Antibody Fv variants against a helix-turn-helix transcriptional regulator

The target was a helix-turn-helix transcriptional regulator from Pseudomonadota.

Target sequence: MEIREVLALNLRNCRQAQELSQEELAHRAEIDRTYISSLERCVYAASIDVLDRLAHVLGVEAADLLRRPDPGAEPAPTSET

Starting antibody Fv, with each chain numbered sequentially: VH: QVQLQESGPGLVKPSETLSLTCTVSGFTVSRWVWHWVRQAPGKGLEWLGVISPGGVKNYNTPFTSRLTISVDTSKNQFSLKLSSVTAADTAVYYCARQSDDGLGHWGQGTLVTVSS VL: EIVLTQSPDFQSVTPKEKVTITCRASQSVSKYLHWYQQKPDQSPKLLIKHASELESGIPSRFSGSGSGTDFTLTINSLEAEDAATYYCQQSNKLPLTFGQGTKLEIK

Predicted structure:
């Protein structure tokens, strides 16, 4: 699994666990919603500073967003909610 | 109201560096995703590259060695530099803001001619 | 790189007619396909986003459909002001790519 896919998976899972929409996460992070969508679709890369900002809003560490899943974990479906 | 305005020299000599600036009003440059697109006379649209929040850049493959996109947050601007230009780089250059995955806001475009 | 191929390259049309322009992607772009109109000496103007969502301020005679690899822009009852070049563009993968364009002229 490529590192952008790892970020996309963890970002989506953390966001959904807190019942946040992409728009709500973007608002709290002061970042465009479609950029959040693009990260979750593996279109754009994130800087370390953006990664840390997203982690802060989600109440996790930046390292948690980069943690590789156990082998065989099912990727979250691509959703724009 | 969002406005984007390209500025820079309209004439550049071969082998020199083309330099353009997009001045943005109505949106904070650091929050959004910004693109450069060009169009050679009589030709189609060609995507050059993008700068994302946090300063992350992606360039179209033919331009990776010659293109630099940067942001100046204090002036609310982003810029393009294209080195080692030839006549093939003669085009109208547009800056654009990404919105809803499309390019919803465009500058007026500025023609840059590469000629001796 | 995802190649977008538009058809036709050029079309001469009569006002009030229905016009259909197609865009085929070399691989799936899901719904991340957008349509632009460009009049001579003007910037491109976003018409349709996400294959079928009409951009604010665009006349309802414009519509889009499709997903995956095959997309259509339709102009119902063409107006003289619709004479322009039309581009599709995908945002599913970098590099972003445009179709080669379709030029519409009024007979």
């Amino acid at each position: 699994m490529e590192i952008r896919e790892v970020l996309a998976l963890n970002l989506r899972n953390c966001r959904q666990a807190q019942e946040l929409s992409q728009e709500e996460l973007a608002h709290r992070a002061e970042i465009d919603r479609t950029y959040i969508s693009s990260l979750e679709r593996c279109v754009y890369a994130a800087s370390i500073d953006v990664l840390d900002r997203l982690a802060h809003v989600l109440g996790v560490e930046a390292a948690d967003l980069l943690r590789r899943p156990d082998p065989g974990a099912e990727p979250a479906p691509t959703s724009e909610t | 109201q969002v406005q984007l305005q390209e500025s820079g020299p309209g004439l550049v000599k071969p082998s020199e560096t083309l330099s353009l600036t997009c001045t943005v009003s109505g949106f904070t440059v650091s929050r959004w995703v910004w693109h450069w697109v060009r169009q050679a006379p009589g030709k189609g649209l060609e995507w050059l590259g993008v700068i994302s929040p946090g300063g992350v850049k992606n360039y179209n493959t033919p331009f990776t060695s010659r293109l630099t996109i940067s942001v100046d947050t204090s002036k609310n601007q982003f810029s393009l530099k294209l080195s080692s230009v030839t006549a093939a780089d003669t085009a109208v250059y547009y800056c654009a803001r990404q919105s809803d995955d499309g390019l919803g806001h465009w500058g007026q475009g500025t023609l840059v001619t590469v000629s001796s | 790189e995802i190649v977008l191929t538009q058809s036709p390259d050029f079309q001469s049309v009569t006002p009030k007619e229905k016009v259909t322009i197609t865009c085929r992607a070399s691989q799936s772009v899901s719904k991340y396909l957008h349509w632009y109109q460009q009049k001579p000496d003007q910037s491109p103007k976003l018409l349709i986003k996400h294959a079928s969502e009409l951009e604010s301020g665009i006349p309802s005679r414009f519509s889009g459909s499709g997903s995956g690899t095959d997309f259509t822009l339709t102009i119902n009852s063409l107006e003289a002001e619709d004479a322009a070049t039309y581009y599709c563009q995908q945002s599913n993968k970098l590099p972003l790519t445009f179709g080669q364009g379709t030029k519409l002229e009024i007979k």

All structures and binding effects described here were predicted, and none was measured.

Once heavy D101L was in the sequence, predicted affinity was far lower than the starting design's. The aspartate, in CDR-H3, had formed a salt bridge with target R41, and with leucine the antibody could not be placed reliably on the target. Leaving the arginine facing a nonpolar side chain was the likely cost.

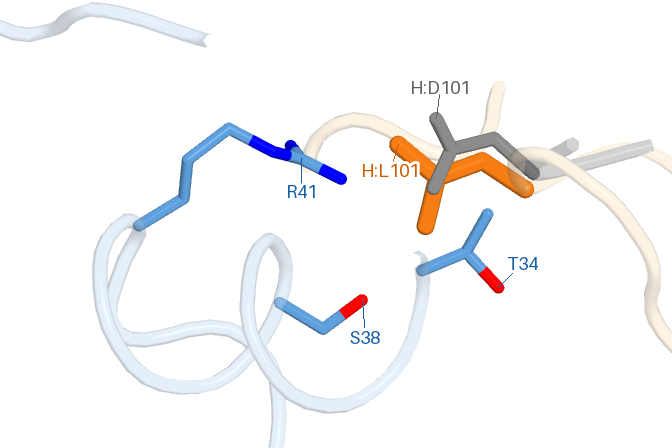
Heavy D101L laid onto the earlier design's pose, with the old side chain gray, the new one orange and target T34, S38 and R41 blue. These views use one predicted model apiece and draw its polar contacts as dashes; some don't hold up in repeat predictions, and the text doesn't count them.

The heavy P53M variant's computed affinity sank far below that of the start. The CDR-H2 proline had rested against target Y35, whereas methionine gave no dependable binding arrangement. A long, flexible side chain may have crowded this spot, or the loop may have needed proline's rigidity.

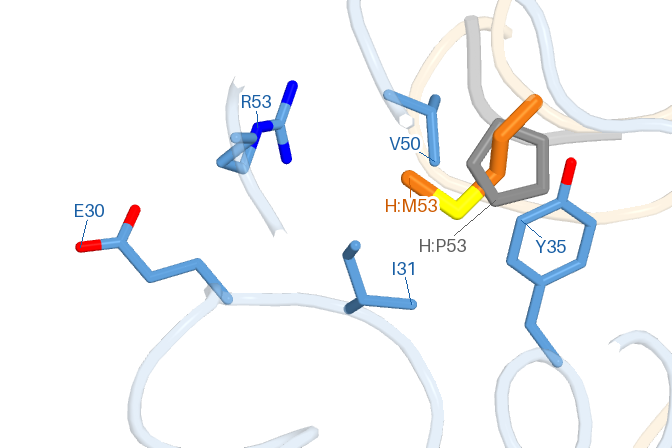
Heavy P53M with target E30, I31, Y35, V50 and R53.

The heavy D101Q variant was predicted to bind the target far worse than the start, and its position on the target was uncertain. Glutamine can hydrogen bond but cannot replace aspartate's salt bridge to target R41. Together with the leucine result, this suggested that the site needed negative charge and that polarity was not enough.

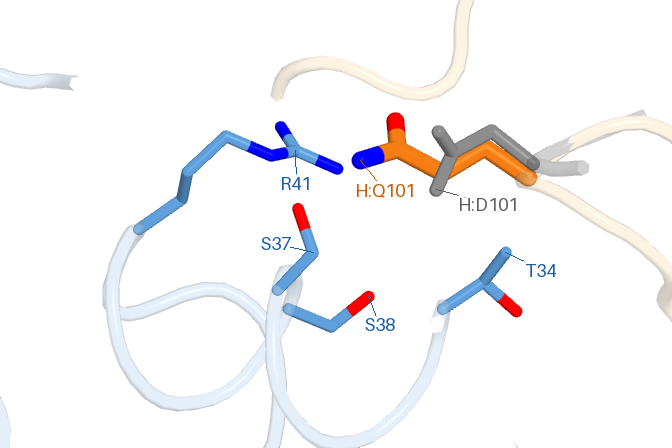
Heavy D101Q laid onto the earlier design's pose, with target T34, S37, S38 and R41.

With heavy Q98W in place, modelled affinity was far lower than at the start. This CDR-H3 glutamine had both lain against target Y44 and hydrogen bonded to it. Tryptophan yielded no convincing complex, perhaps because its bulky rings could not fit where the slender amide had.

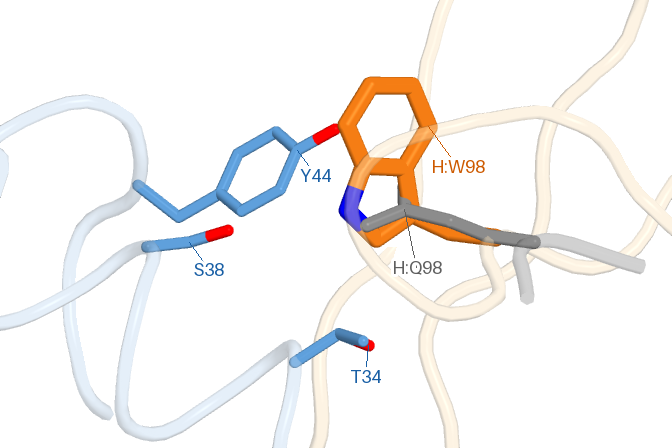
Heavy Q98W with target T34, S38 and Y44.

The light N92E variant's predicted affinity stayed about level with the start. The CDR-L3 asparagine had only grazed target R41 and V43. Glutamate formed a salt bridge with that arginine, and light S91 gained a backbone hydrogen bond to it. Because target R41 was already paired with heavy D101, a second acid may have added little. The swap was not kept.

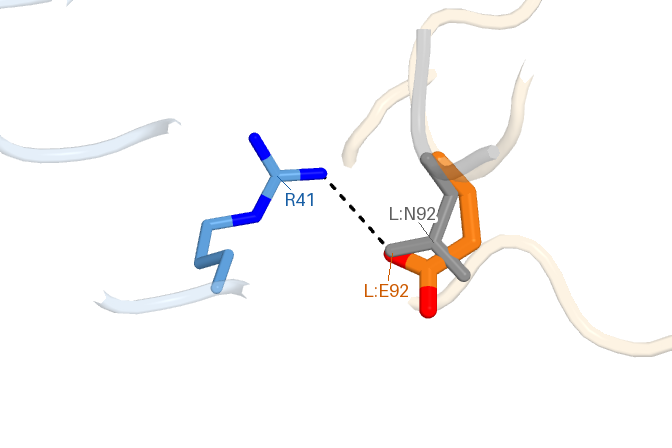
Light N92E with target R41.

Once heavy P53L/light Y32D was introduced, expected affinity was far lower than the starting design's. The proline had contacted target Y35, while the CDR-L1 tyrosine had lain against target R41 and hydrogen bonded to target E80. No trustworthy placement emerged, and the loss could not be assigned to either swap alone.

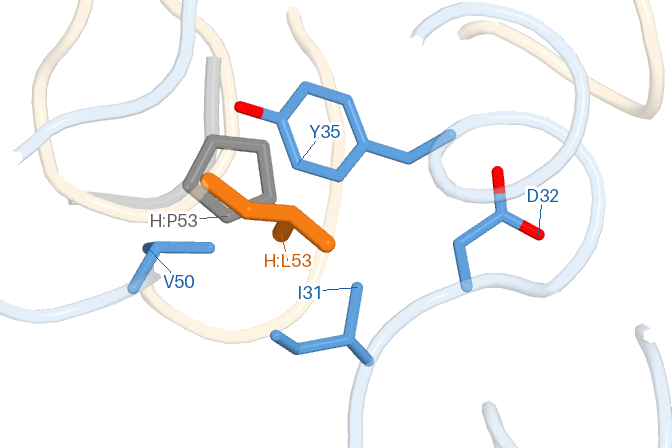
Heavy P53L laid onto the earlier design's pose, with target I31, D32, Y35 and V50.

The heavy V56I variant's computed affinity fell below that of the start. The CDR-H2 valine had nestled against target loop residues A45, A46 and S47, while isoleucine's contacts could not be established. The fit there may have been too close for even one more carbon.

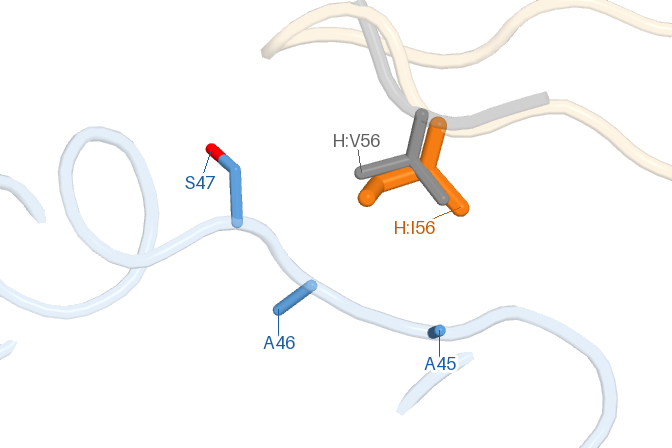
Heavy V56I with target A45, A46 and S47.

The heavy W32S variant was predicted to bind the target far better than the start. In CDR-H1, tryptophan had simply leaned on target D32, whereas serine hydrogen bonded to it. Heavy R97 also gained a salt bridge with target D32, heavy Q98 a hydrogen bond to target T34, and heavy P53 a contact with target I31, which heavy R31 no longer touched. Removing the large rings plausibly let polar partners reach the target's aspartate. This became the best design so far.

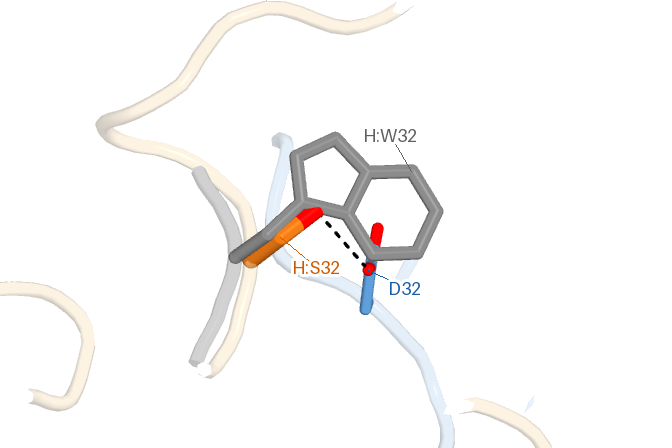
Heavy W32S with target D32.

Once heavy S52V/K57T was added, predicted affinity was higher than with heavy W32S alone. Both swaps lay in CDR-H2. Serine had contacted target Y35, and valine reached target Y44 as well, while neither residue at heavy 57 made steady contact. The gain came despite losing the contact between heavy V56 and target A45, the hydrogen bond from heavy Q98 to target S38, and the backbone hydrogen bond from heavy D101 to target T34. A nonpolar group against both tyrosines was a plausible cause, but neither swap was tried alone. Both were carried forward.

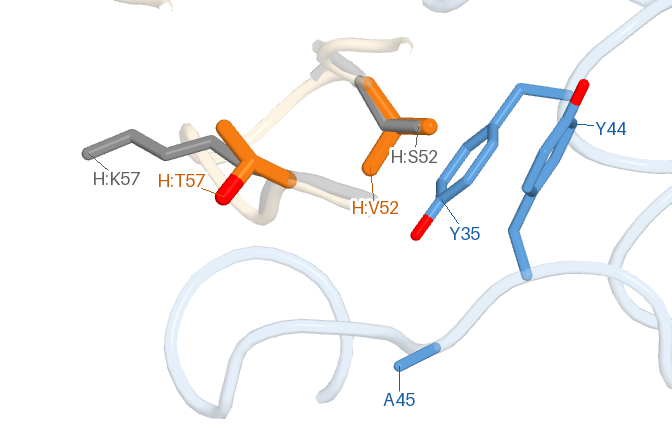
Heavy S52V/K57T with target Y35, Y44 and A45.

The heavy V52L variant's modelled affinity stayed roughly level with the best design so far. Leucine touched target Y35 and Y44, as valine had. Heavy D101 regained its backbone hydrogen bond to target T34, while heavy V50 lost contact with target Y44, changes that may have offset each other. Valine was retained.

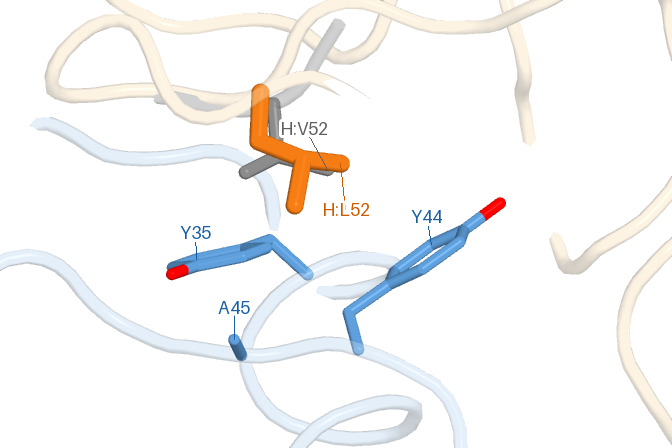
Heavy V52L with target Y35, Y44 and A45.

The heavy V52L/D100G variant was predicted to bind far worse than the best design so far, and its binding geometry was unresolved. Heavy D100, in CDR-H3, had made a salt bridge with target R33 and a backbone hydrogen bond to target T34. Since leucine alone had been tolerated, glycine was the likely cause, removing a charge pair and perhaps loosening the loop.

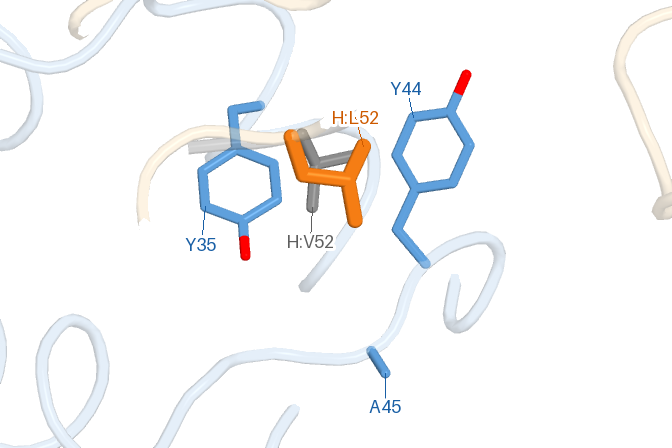
Heavy V52L in the double variant, with target Y35, Y44 and A45.

With heavy H35R in the sequence, computed affinity was far lower than for the best design so far. The CDR-H1 histidine had only brushed target Y44. Arginine hydrogen bonded to it, and heavy D101 recovered its backbone hydrogen bond to target T34. These gains did not explain the result, though burying a long, charged side chain may have cost more than they returned.

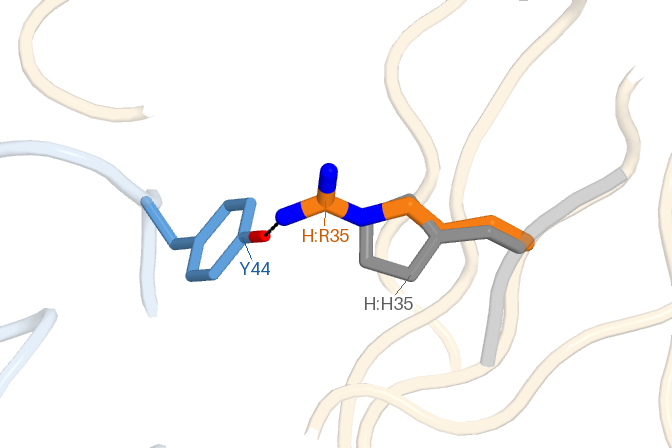
Heavy H35R with target Y44.

The heavy S32R/P53M variant's predicted affinity dropped far below the best design so far. Serine had hydrogen bonded to target D32 and proline had sat against target I31 and Y35, but their replacements produced no reliable complex. Heavy P53M had already been damaging alone in the starting design, so the arginine's own effect remained unknown.

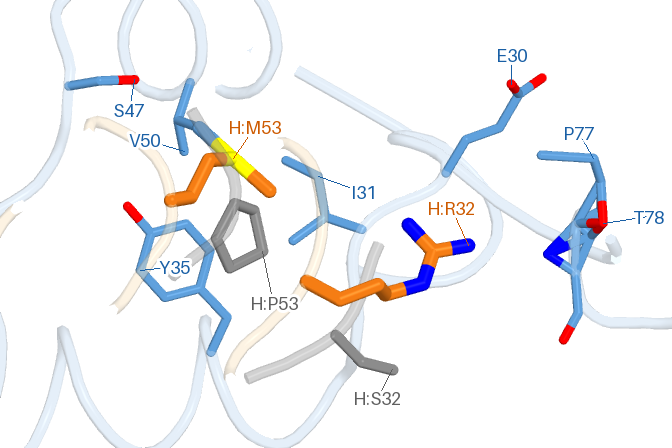
Heavy S32R/P53M with target residues including E30, I31, Y35, S47 and V50.

The heavy V52I variant was expected to bind far worse than the best design so far. Isoleucine met target Y35 and Y44 just as valine had, so the contacts offered no explanation. Leucine, of equal size, had been tolerated, which hinted at shape: an extra carbon on a side chain branched next to the backbone may have been harder to accommodate.

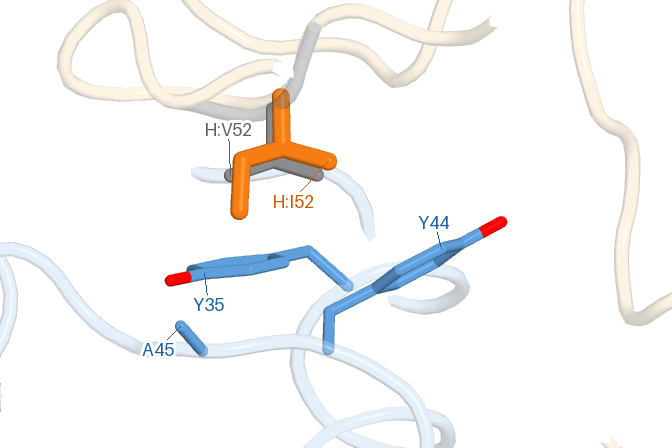
Heavy V52I with target Y35, Y44 and A45.

Once heavy N58H was in the sequence, predicted affinity was higher than for the best design so far. The CDR-H2 asparagine had made no lasting contact with the target. Histidine settled against target Y44 and A45 and hydrogen bonded to the alanine's backbone, while heavy V56 regained contact with target A45. A ring offering both a flat face and a polar nitrogen seemed well suited to this loop, and the swap was kept.

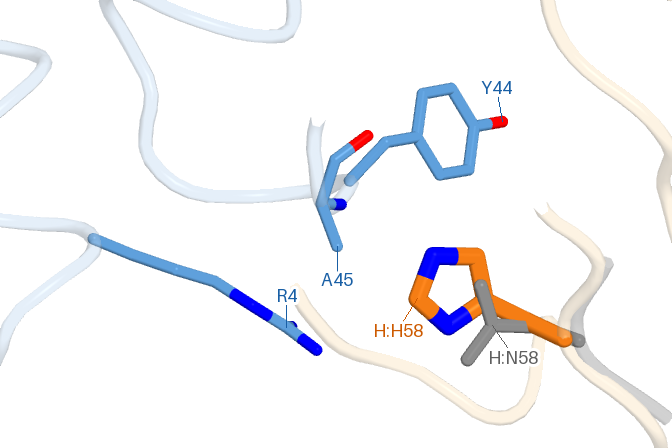
Heavy N58H with target R4, Y44 and A45.

The best design overall carried heavy W32S/S52V/K57T/N58H with an unchanged light chain. It was predicted to bind far better than the start, and its interface was modelled with confidence.

Final design: VH: QVQLQESGPGLVKPSETLSLTCTVSGFTVSRSVWHWVRQAPGKGLEWLGVIVPGGVTHYNTPFTSRLTISVDTSKNQFSLKLSSVTAADTAVYYCARQSDDGLGHWGQGTLVTVSS VL: EIVLTQSPDFQSVTPKEKVTITCRASQSVSKYLHWYQQKPDQSPKLLIKHASELESGIPSRFSGSGSGTDFTLTINSLEAEDAATYYCQQSNKLPLTFGQGTKLEIK

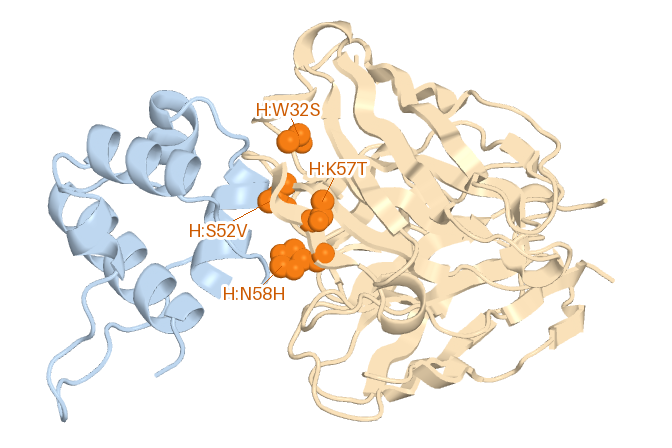
The whole final complex, with the target pale blue, the binder pale orange and the side chains that differ from the start as orange spheres.

Against this target, the predictions favored complementary partners for its charged residues. Heavy D100 and D101 paired with target R33 and R41, and heavy R31 and R97 with target E30 and D32, the last also served by a small hydrogen-bonding serine at heavy 32. Light Y32 and S91 further engaged target R41, where another acid at light 92 brought no clear benefit.

Around target Y35 and the loop from target V43 to S47, the predictions favored mostly compact nonpolar side chains: valine or leucine at heavy 52, proline at heavy 53 and valine at heavy 56, alongside heavy V33, heavy V50 and light L94, which were never varied. Glutamine at heavy 98 and histidine at heavy 58 combined close contact with hydrogen bonding. The predictions disfavored removing either CDR-H3 acid, tryptophan at heavy 32 or 98, arginine at heavy 35, isoleucine at heavy 52 or 56, and a longer side chain such as methionine at heavy 53.